# Side-chain changes in a nanobody designed against an acetyltransferase

The target is an acetyltransferase from an unclassified Geomicrobium, possibly one domain of it: MEEHQARIIAHHTDVLSVVTSLQRLDEHEWRTPVKLGGWTVAEVIAHFIPWDDFVLQKRLPYLFSQHLLPKGPEREGINSRAAERGRCIAQRDIIADFTNIRTNLLQSIQYIHETDWNRPIFIGDTELTVSAYFIGLAEHDRHHLEEIRAVVKLPNR

The starting nanobody, numbered sequentially rather than by an antibody scheme: QVQLVESGGGLVQAGGSLRLSCAASGIESDDVFLAWYRQDPGKQRALVARITYFGFTKYDDSVKGRFTISRDNAKNTVHLQMNSLKPEDTAVYYCNALSLGPFESYWGQGTQVTVSS

The predicted pose of the binder on its target:
Amino acid sequence: MEEHQARIIAHHTDVLSVVTSLQRLDEHEWRTPVKLGGWTVAEVIAHFIPWDDFVLQKRLPYLFSQHLLPKGPEREGINSRAAERGRCIAQRDIIADFTNIRTNLLQSIQYIHETDWNRPIFIGDTELTVSAYFIGLAEHDRHHLEEIRAVVKLPNR
Amino acid sequence: QVQLVESGGGLVQAGGSLRLSCAASGIESDDVFLAWYRQDPGKQRALVARITYFGFTKYDDSVKGRFTISRDNAKNTVHLQMNSLKPEDTAVYYCNALSLGPFESYWGQGTQVTVSS
């Protein structure tokens, strides 16, 4: 298994474990802003769902197509709708939706052939390797989870 | 609106040093790779160095050991420390931010680096 592939698989396995553990939060903790004037824990978790879904549905099937990878949806609109869903939908249901989509994403990542992890992908004028792309997505997860850990108590992982 | 503002370019003698800086605004620091590219006349922009949010770097082979890229995530700034400069390092240097979610690439206006022999 390619070194970056193994690290990315381990990352998503850990994220699934951490987000599942958020079921233990009470309503006050679940609704705690992760920073002043910012999203709550609920809103942070909720915003992962449509982005994971976009990667799963619109990027992964086309990683090695002859066409450029699609640009994502407009950031502020997708995030605003996701945050609203995080405010309106029960904690259990947000965590279940996250878990379902992220599990499917992890399964799809596991099907990327070992030799393809060093392959270039092109989005606009920018070239990245497959590994660099997924490292960047993992770093985004890590940053948000560190913000959550700063305001609520979670098991170390 | 995303804005990248470069500074630190100029004229320097061979063997000298410059530090390029770029401040990014209108974009979250955890969602972007930051980079420096160079452009020679009549050529496409070429990657010089890139840095991820948590500090993984990639360098062009011609600058390894001489240039160091770094970023300050709190200020959303990226720097290129350019040591042991050579005349062939003369180019316009561009700051770049790549937003991984939307896959949007943003560019600064460029800063001239001129290395005299």

All structures and effects described here come from a prediction model, not from measurement, and real binding may differ.

## CDR2 and CDR3 at the target's helices and strands

The first mutant combines Tyr53Arg in CDR2 with Ser99His in CDR3, and comes out far behind the starting design, our initial reference, in the prediction. Arg53 preserves the tyrosine's contacts with the target's Glu139 and His143. His99 rests against the target's Arg75 without the serine's hydrogen bond, and the binder's Glu104 loses its salt bridge to the target's Lys71. These polar losses may matter, but neither change is tested alone.

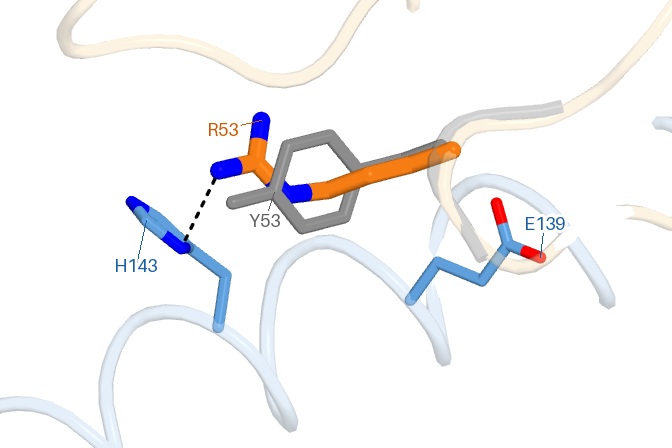
Tyr53Arg beside the target's Glu139 and His143, with the old side chain in gray, the new one in orange and target residues in blue. Dashes in these pictures mark polar contacts in a single prediction; the discussion ignores those that don't recur across predictions.

With Leu98Ile in CDR3, predicted affinity rises. Leucine lies against the target's strand residues Thr126 and Leu128, and isoleucine also reaches Ile123. Nearby, the binder's Trp107 gains a hydrogen bond to the target's Asp125. Branching closer to the backbone seems to suit this largely nonpolar patch, even though the Glu104 salt bridge is lost. This mutant becomes the reference.

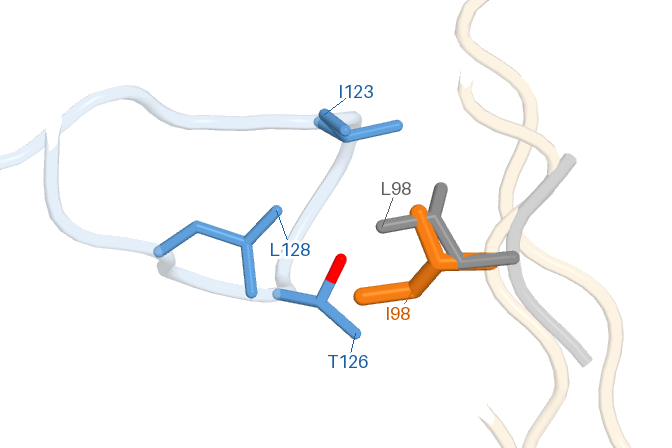
Leu98Ile with the target's Ile123, Thr126 and Leu128.

Ile98Thr together with Ser99Thr is computed to be unfavorable. Thr98 only grazes the target's Thr126, giving up Ile123 and Leu128, while Thr99 fails to keep the serine's hydrogen bond to the target's Arg75. Threonine is branched like isoleucine but smaller and more polar, so it probably covers the patch poorly, though either change could be responsible.

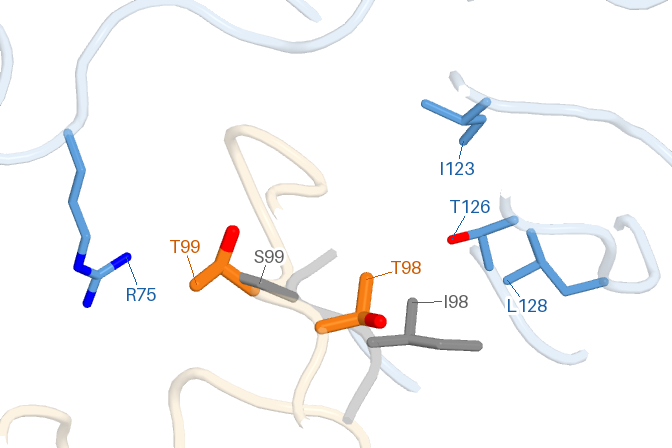
Ile98Thr and Ser99Thr with the target's Arg75, Ile123, Thr126 and Leu128.

The combination of Phe56Leu in CDR2 with Ile98Val and Ser105Trp in CDR3 is predicted to destabilize the complex severely. The model cannot place this mutant reliably, so its contacts are unknown. In the reference, Phe56 and Ser105 only skim the target. Valine might underfill the strand patch, or tryptophan might crowd it.

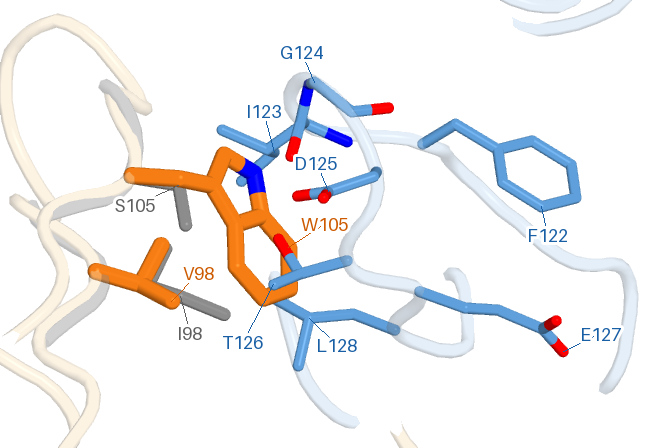
Ser105Trp and Ile98Val laid onto the reference pose, beside target residues Phe122 through Leu128.

Pairing Phe54Trp in CDR2 with Ile98Pro sends predicted affinity sharply down. Again there is no trustworthy binding arrangement to inspect. Phe54 ordinarily lies along the target's helix at Glu139, Arg142 and His143, where a larger ring may not fit. Proline, which restricts the backbone and lacks an amide hydrogen, could also distort CDR3.

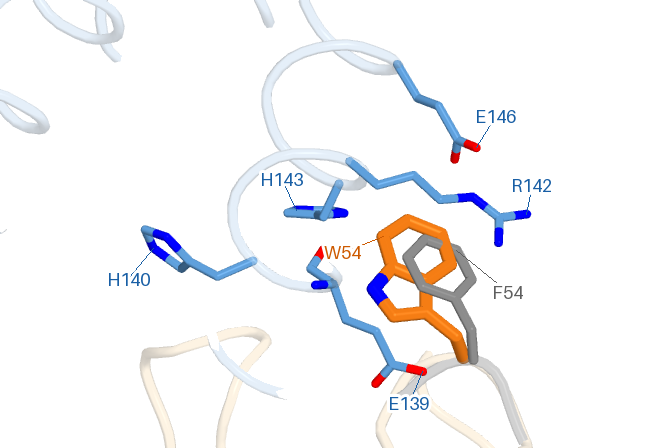
Phe54Trp laid onto the reference pose, near the target's Glu139, Arg142 and His143.

## CDR1 and the tip of CDR3

Asp30Tyr in CDR1, made with Pro102Thr in CDR3, comes out ahead in the prediction. Tyr30 trades the aspartate's hydrogen bond to the target's His144 for close contact with both His143 and His144, whose rings are plausible partners for an aromatic side chain. Thr102 retains the backbone hydrogen bond to the target's Gly72 and now nestles against that residue as well as Arg75. The binder's Glu104 also recovers its salt bridge. The credit cannot be divided, and both changes enter the reference.

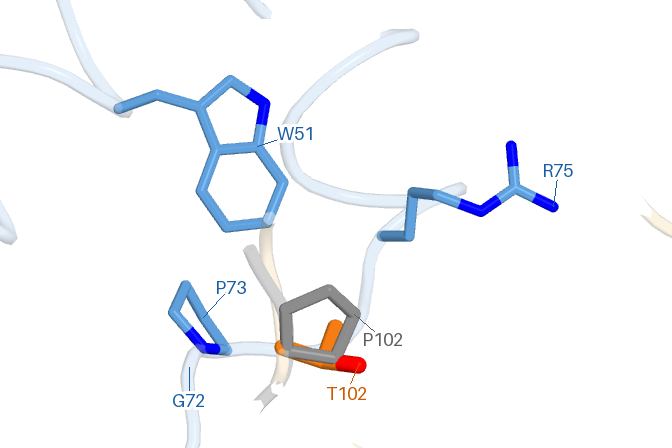
Pro102Thr among the target's Trp51, Gly72, Pro73 and Arg75.

Phe54Tyr with Phe56Leu leaves predicted affinity about level. The hydroxyl of Tyr54 adds a hydrogen bond to the target's Glu146, while Leu56 keeps the phenylalanine's contact with the target's Ile135 but loses His4. The effects may cancel, or both may be small. The reference is unchanged.

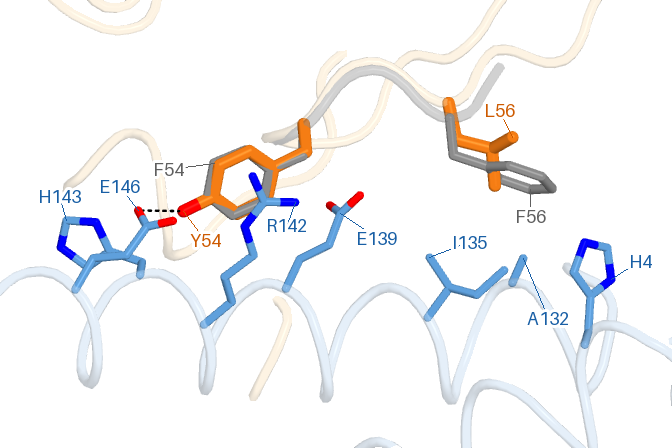
Phe54Tyr and Phe56Leu with the target's His4, Ile135, Glu139 and Glu146.

Gly101Leu in CDR3 is predicted to be harmless but no improvement, and is not kept. Glycine makes a backbone hydrogen bond to the target's Arg59, whereas leucine instead leans on the target's Trp51 and His140. There appears to be room for a side chain here, with the added packing perhaps just repaying the lost bond.

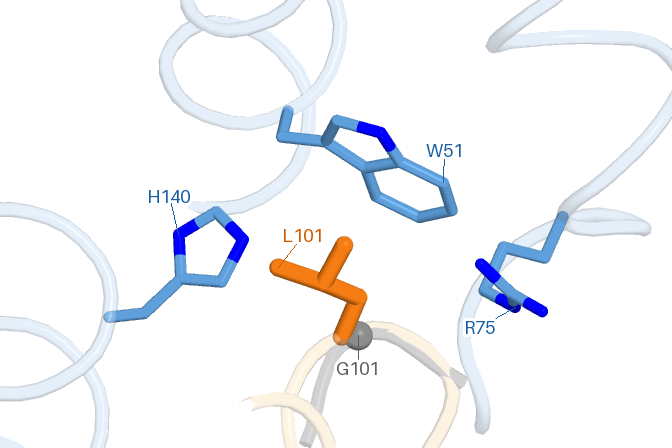
Gly101Leu near the target's Trp51, Arg75 and His140.

## CDR1 and CDR2 along the helix bearing the target's Glu139

A mutant carrying Tyr30Gln and Asp31Thr in CDR1 and Phe54Asn in CDR2 falls far behind in the prediction. New contacts do form: Gln30 hydrogen-bonds to the target's His143 and Glu146, Thr31 touches His143, and Asn54 bonds to Glu139. However, His144 and Arg142 lose their aromatic partners and the nanobody shifts, breaking the bonds from its Tyr53 to the target's His143 and from its Gly101 to the target's Arg59. New hydrogen bonds apparently count for little when established ones are displaced.

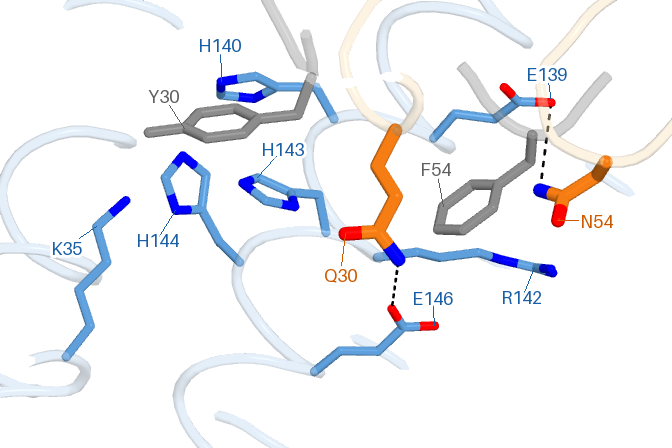
Phe54Asn and Tyr30Gln with the target's Glu139, Arg142, His143, His144 and Glu146.

On its own, Thr52Asn in CDR2 is computed to be strongly unfavorable. Threonine hydrogen-bonds to the target's Glu139, but with asparagine the model settles on no dependable pose. Asparagine can also donate a hydrogen bond, so the likely problem is geometry: its amide reaches farther than the short hydroxyl side chain it replaces.

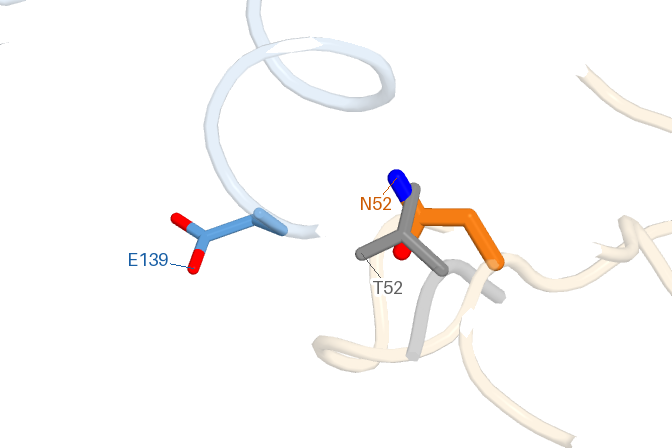
Thr52Asn beside the target's Glu139.

Phe56Tyr makes no appreciable difference in the prediction, and the reference stays. Tyrosine keeps the ring's contacts with the target's His4 and Ile135 and adds Ala132. Since leucine was also tolerated alongside Tyr54, position 56 seems undemanding.

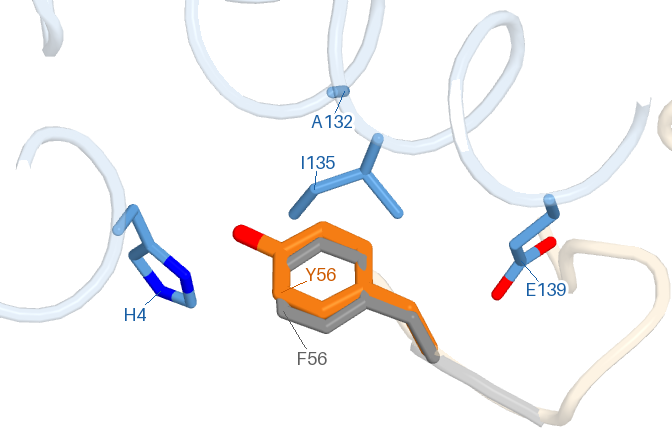
Phe56Tyr with the target's His4, Ala132, Ile135 and Glu139.

Tyr30Arg combined with Arg50Tyr in CDR2 is predicted to be very harmful. Arg30 forms a salt bridge with the target's Glu147 but brings its positive charge close to the target's Lys35. Tyr50 touches the target's Ala132 and forfeits the arginine's hydrogen bond to the backbone of Glu127. The pose moves, costing hydrogen bonds at the binder's Tyr53, Gly101 and Thr102. Either the repulsion or the lost anchor could drive this.

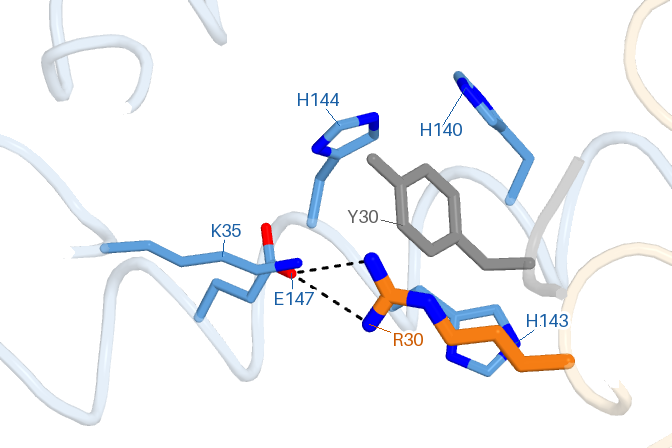
Tyr30Arg near the target's Lys35, His143, His144 and Glu147.

## CDR2 and CDR3 across the target's Arg75, helix and strands

Thr52Ser, Ser99Asp and Leu100Val together are predicted to stabilize the complex. Ser52 keeps the hydrogen bond to the target's Glu139, and Val100 sits against the target's Gly136 as leucine did. Ser99 has no consistent partner in the reference, whereas Asp99 forms a salt bridge with the target's Arg75. Hydrogen bonds also appear from the binder's Asp31 and Thr102 to the target's His140 and Arg59, respectively. The charge pairing is a plausible cause, though it is not isolated. All three changes join the reference.

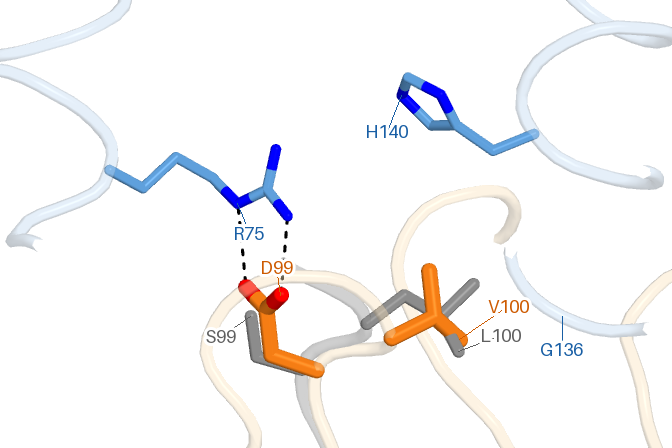
Leu100Val and Ser99Asp with the target's Arg75, Gly136 and His140.

Predicted affinity holds roughly steady with Phe54Gly, which is not carried forward. The ring's contacts with the target's Glu139 and Arg142 disappear, but the backbone hydrogen bond to Glu139 survives, and the binder's Tyr53 now also presses against that glutamate. This suggests the ring is dispensable here, and cautions against blaming its loss for the earlier result with Asn54.

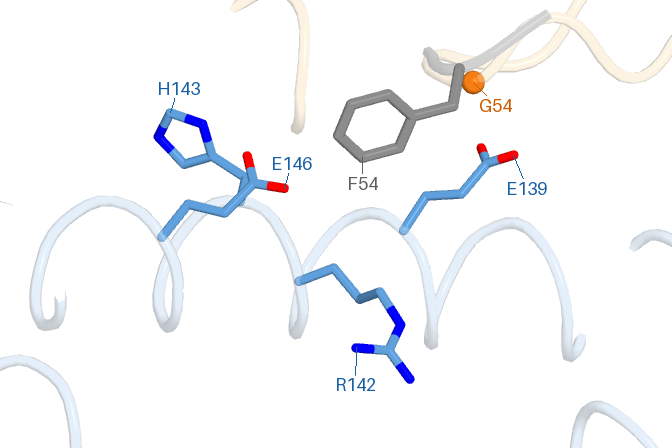
Phe54Gly beside the target's Glu139, Arg142, His143 and Glu146.

For Phe103Trp in CDR3, predicted affinity falls. Phenylalanine fits among the target's Ile123, Thr126, Leu128 and Tyr133. Tryptophan loses Thr126, and the binder's Val100 and Asp31 lose their contacts with the target's Gly136 and His140. The larger ring may nudge neighboring loops out of place, and phenylalanine stays.

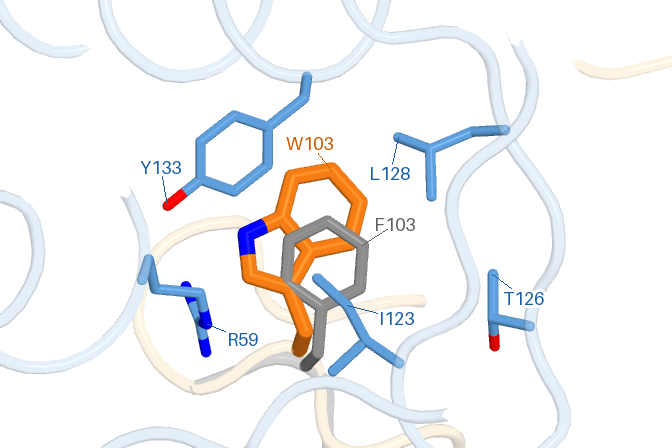
Phe103Trp with the target's Arg59, Ile123, Thr126, Leu128 and Tyr133.

## What the target wants from a binder

The best design carries Asp30Tyr, Thr52Ser, Leu98Ile, Ser99Asp, Leu100Val and Pro102Thr. It comes out far ahead of the start in the prediction, with a confidently modelled interface.

Its sequence: QVQLVESGGGLVQAGGSLRLSCAASGIESYDVFLAWYRQDPGKQRALVARISYFGFTKYDDSVKGRFTISRDNAKNTVHLQMNSLKPEDTAVYYCNAIDVGTFESYWGQGTQVTVSS

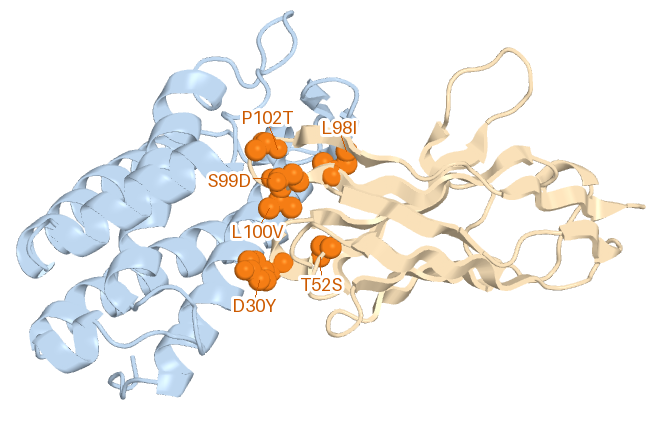
The final complex, with the target pale blue, the binder pale orange and side chains that differ from the start as orange spheres.

Against the target's strands, the predictions favor nonpolar side chains of the right size: isoleucine over leucine at binder position 98, and phenylalanine over tryptophan at 103. Along the target's helix, they favor a short hydroxyl side chain at 52 for Glu139. The best design also sets Tyr30 and Tyr53 against the target's His143, while Arg50 holds the backbone of the target's Glu127.

The target's Arg75 and Lys71 appear to suit acidic partners, supplied by the binder's Asp31, Asp99 and Glu104. Backbone bonds from binder positions 101 and 102 engage the target's Arg59 and Gly72. The preferences for Tyr30, Asp99, Val100 and Thr102 rest only on combined changes, while positions 54, 56 and 101 tolerate some variation without predicted gain.

The predictions argue against asparagine at 52 and extra bulk at 103. Less certainly, they discourage smaller residues or proline at 98, positive charge near the target's Lys35, and changes that buy a new contact by shifting the nanobody off its existing hydrogen bonds.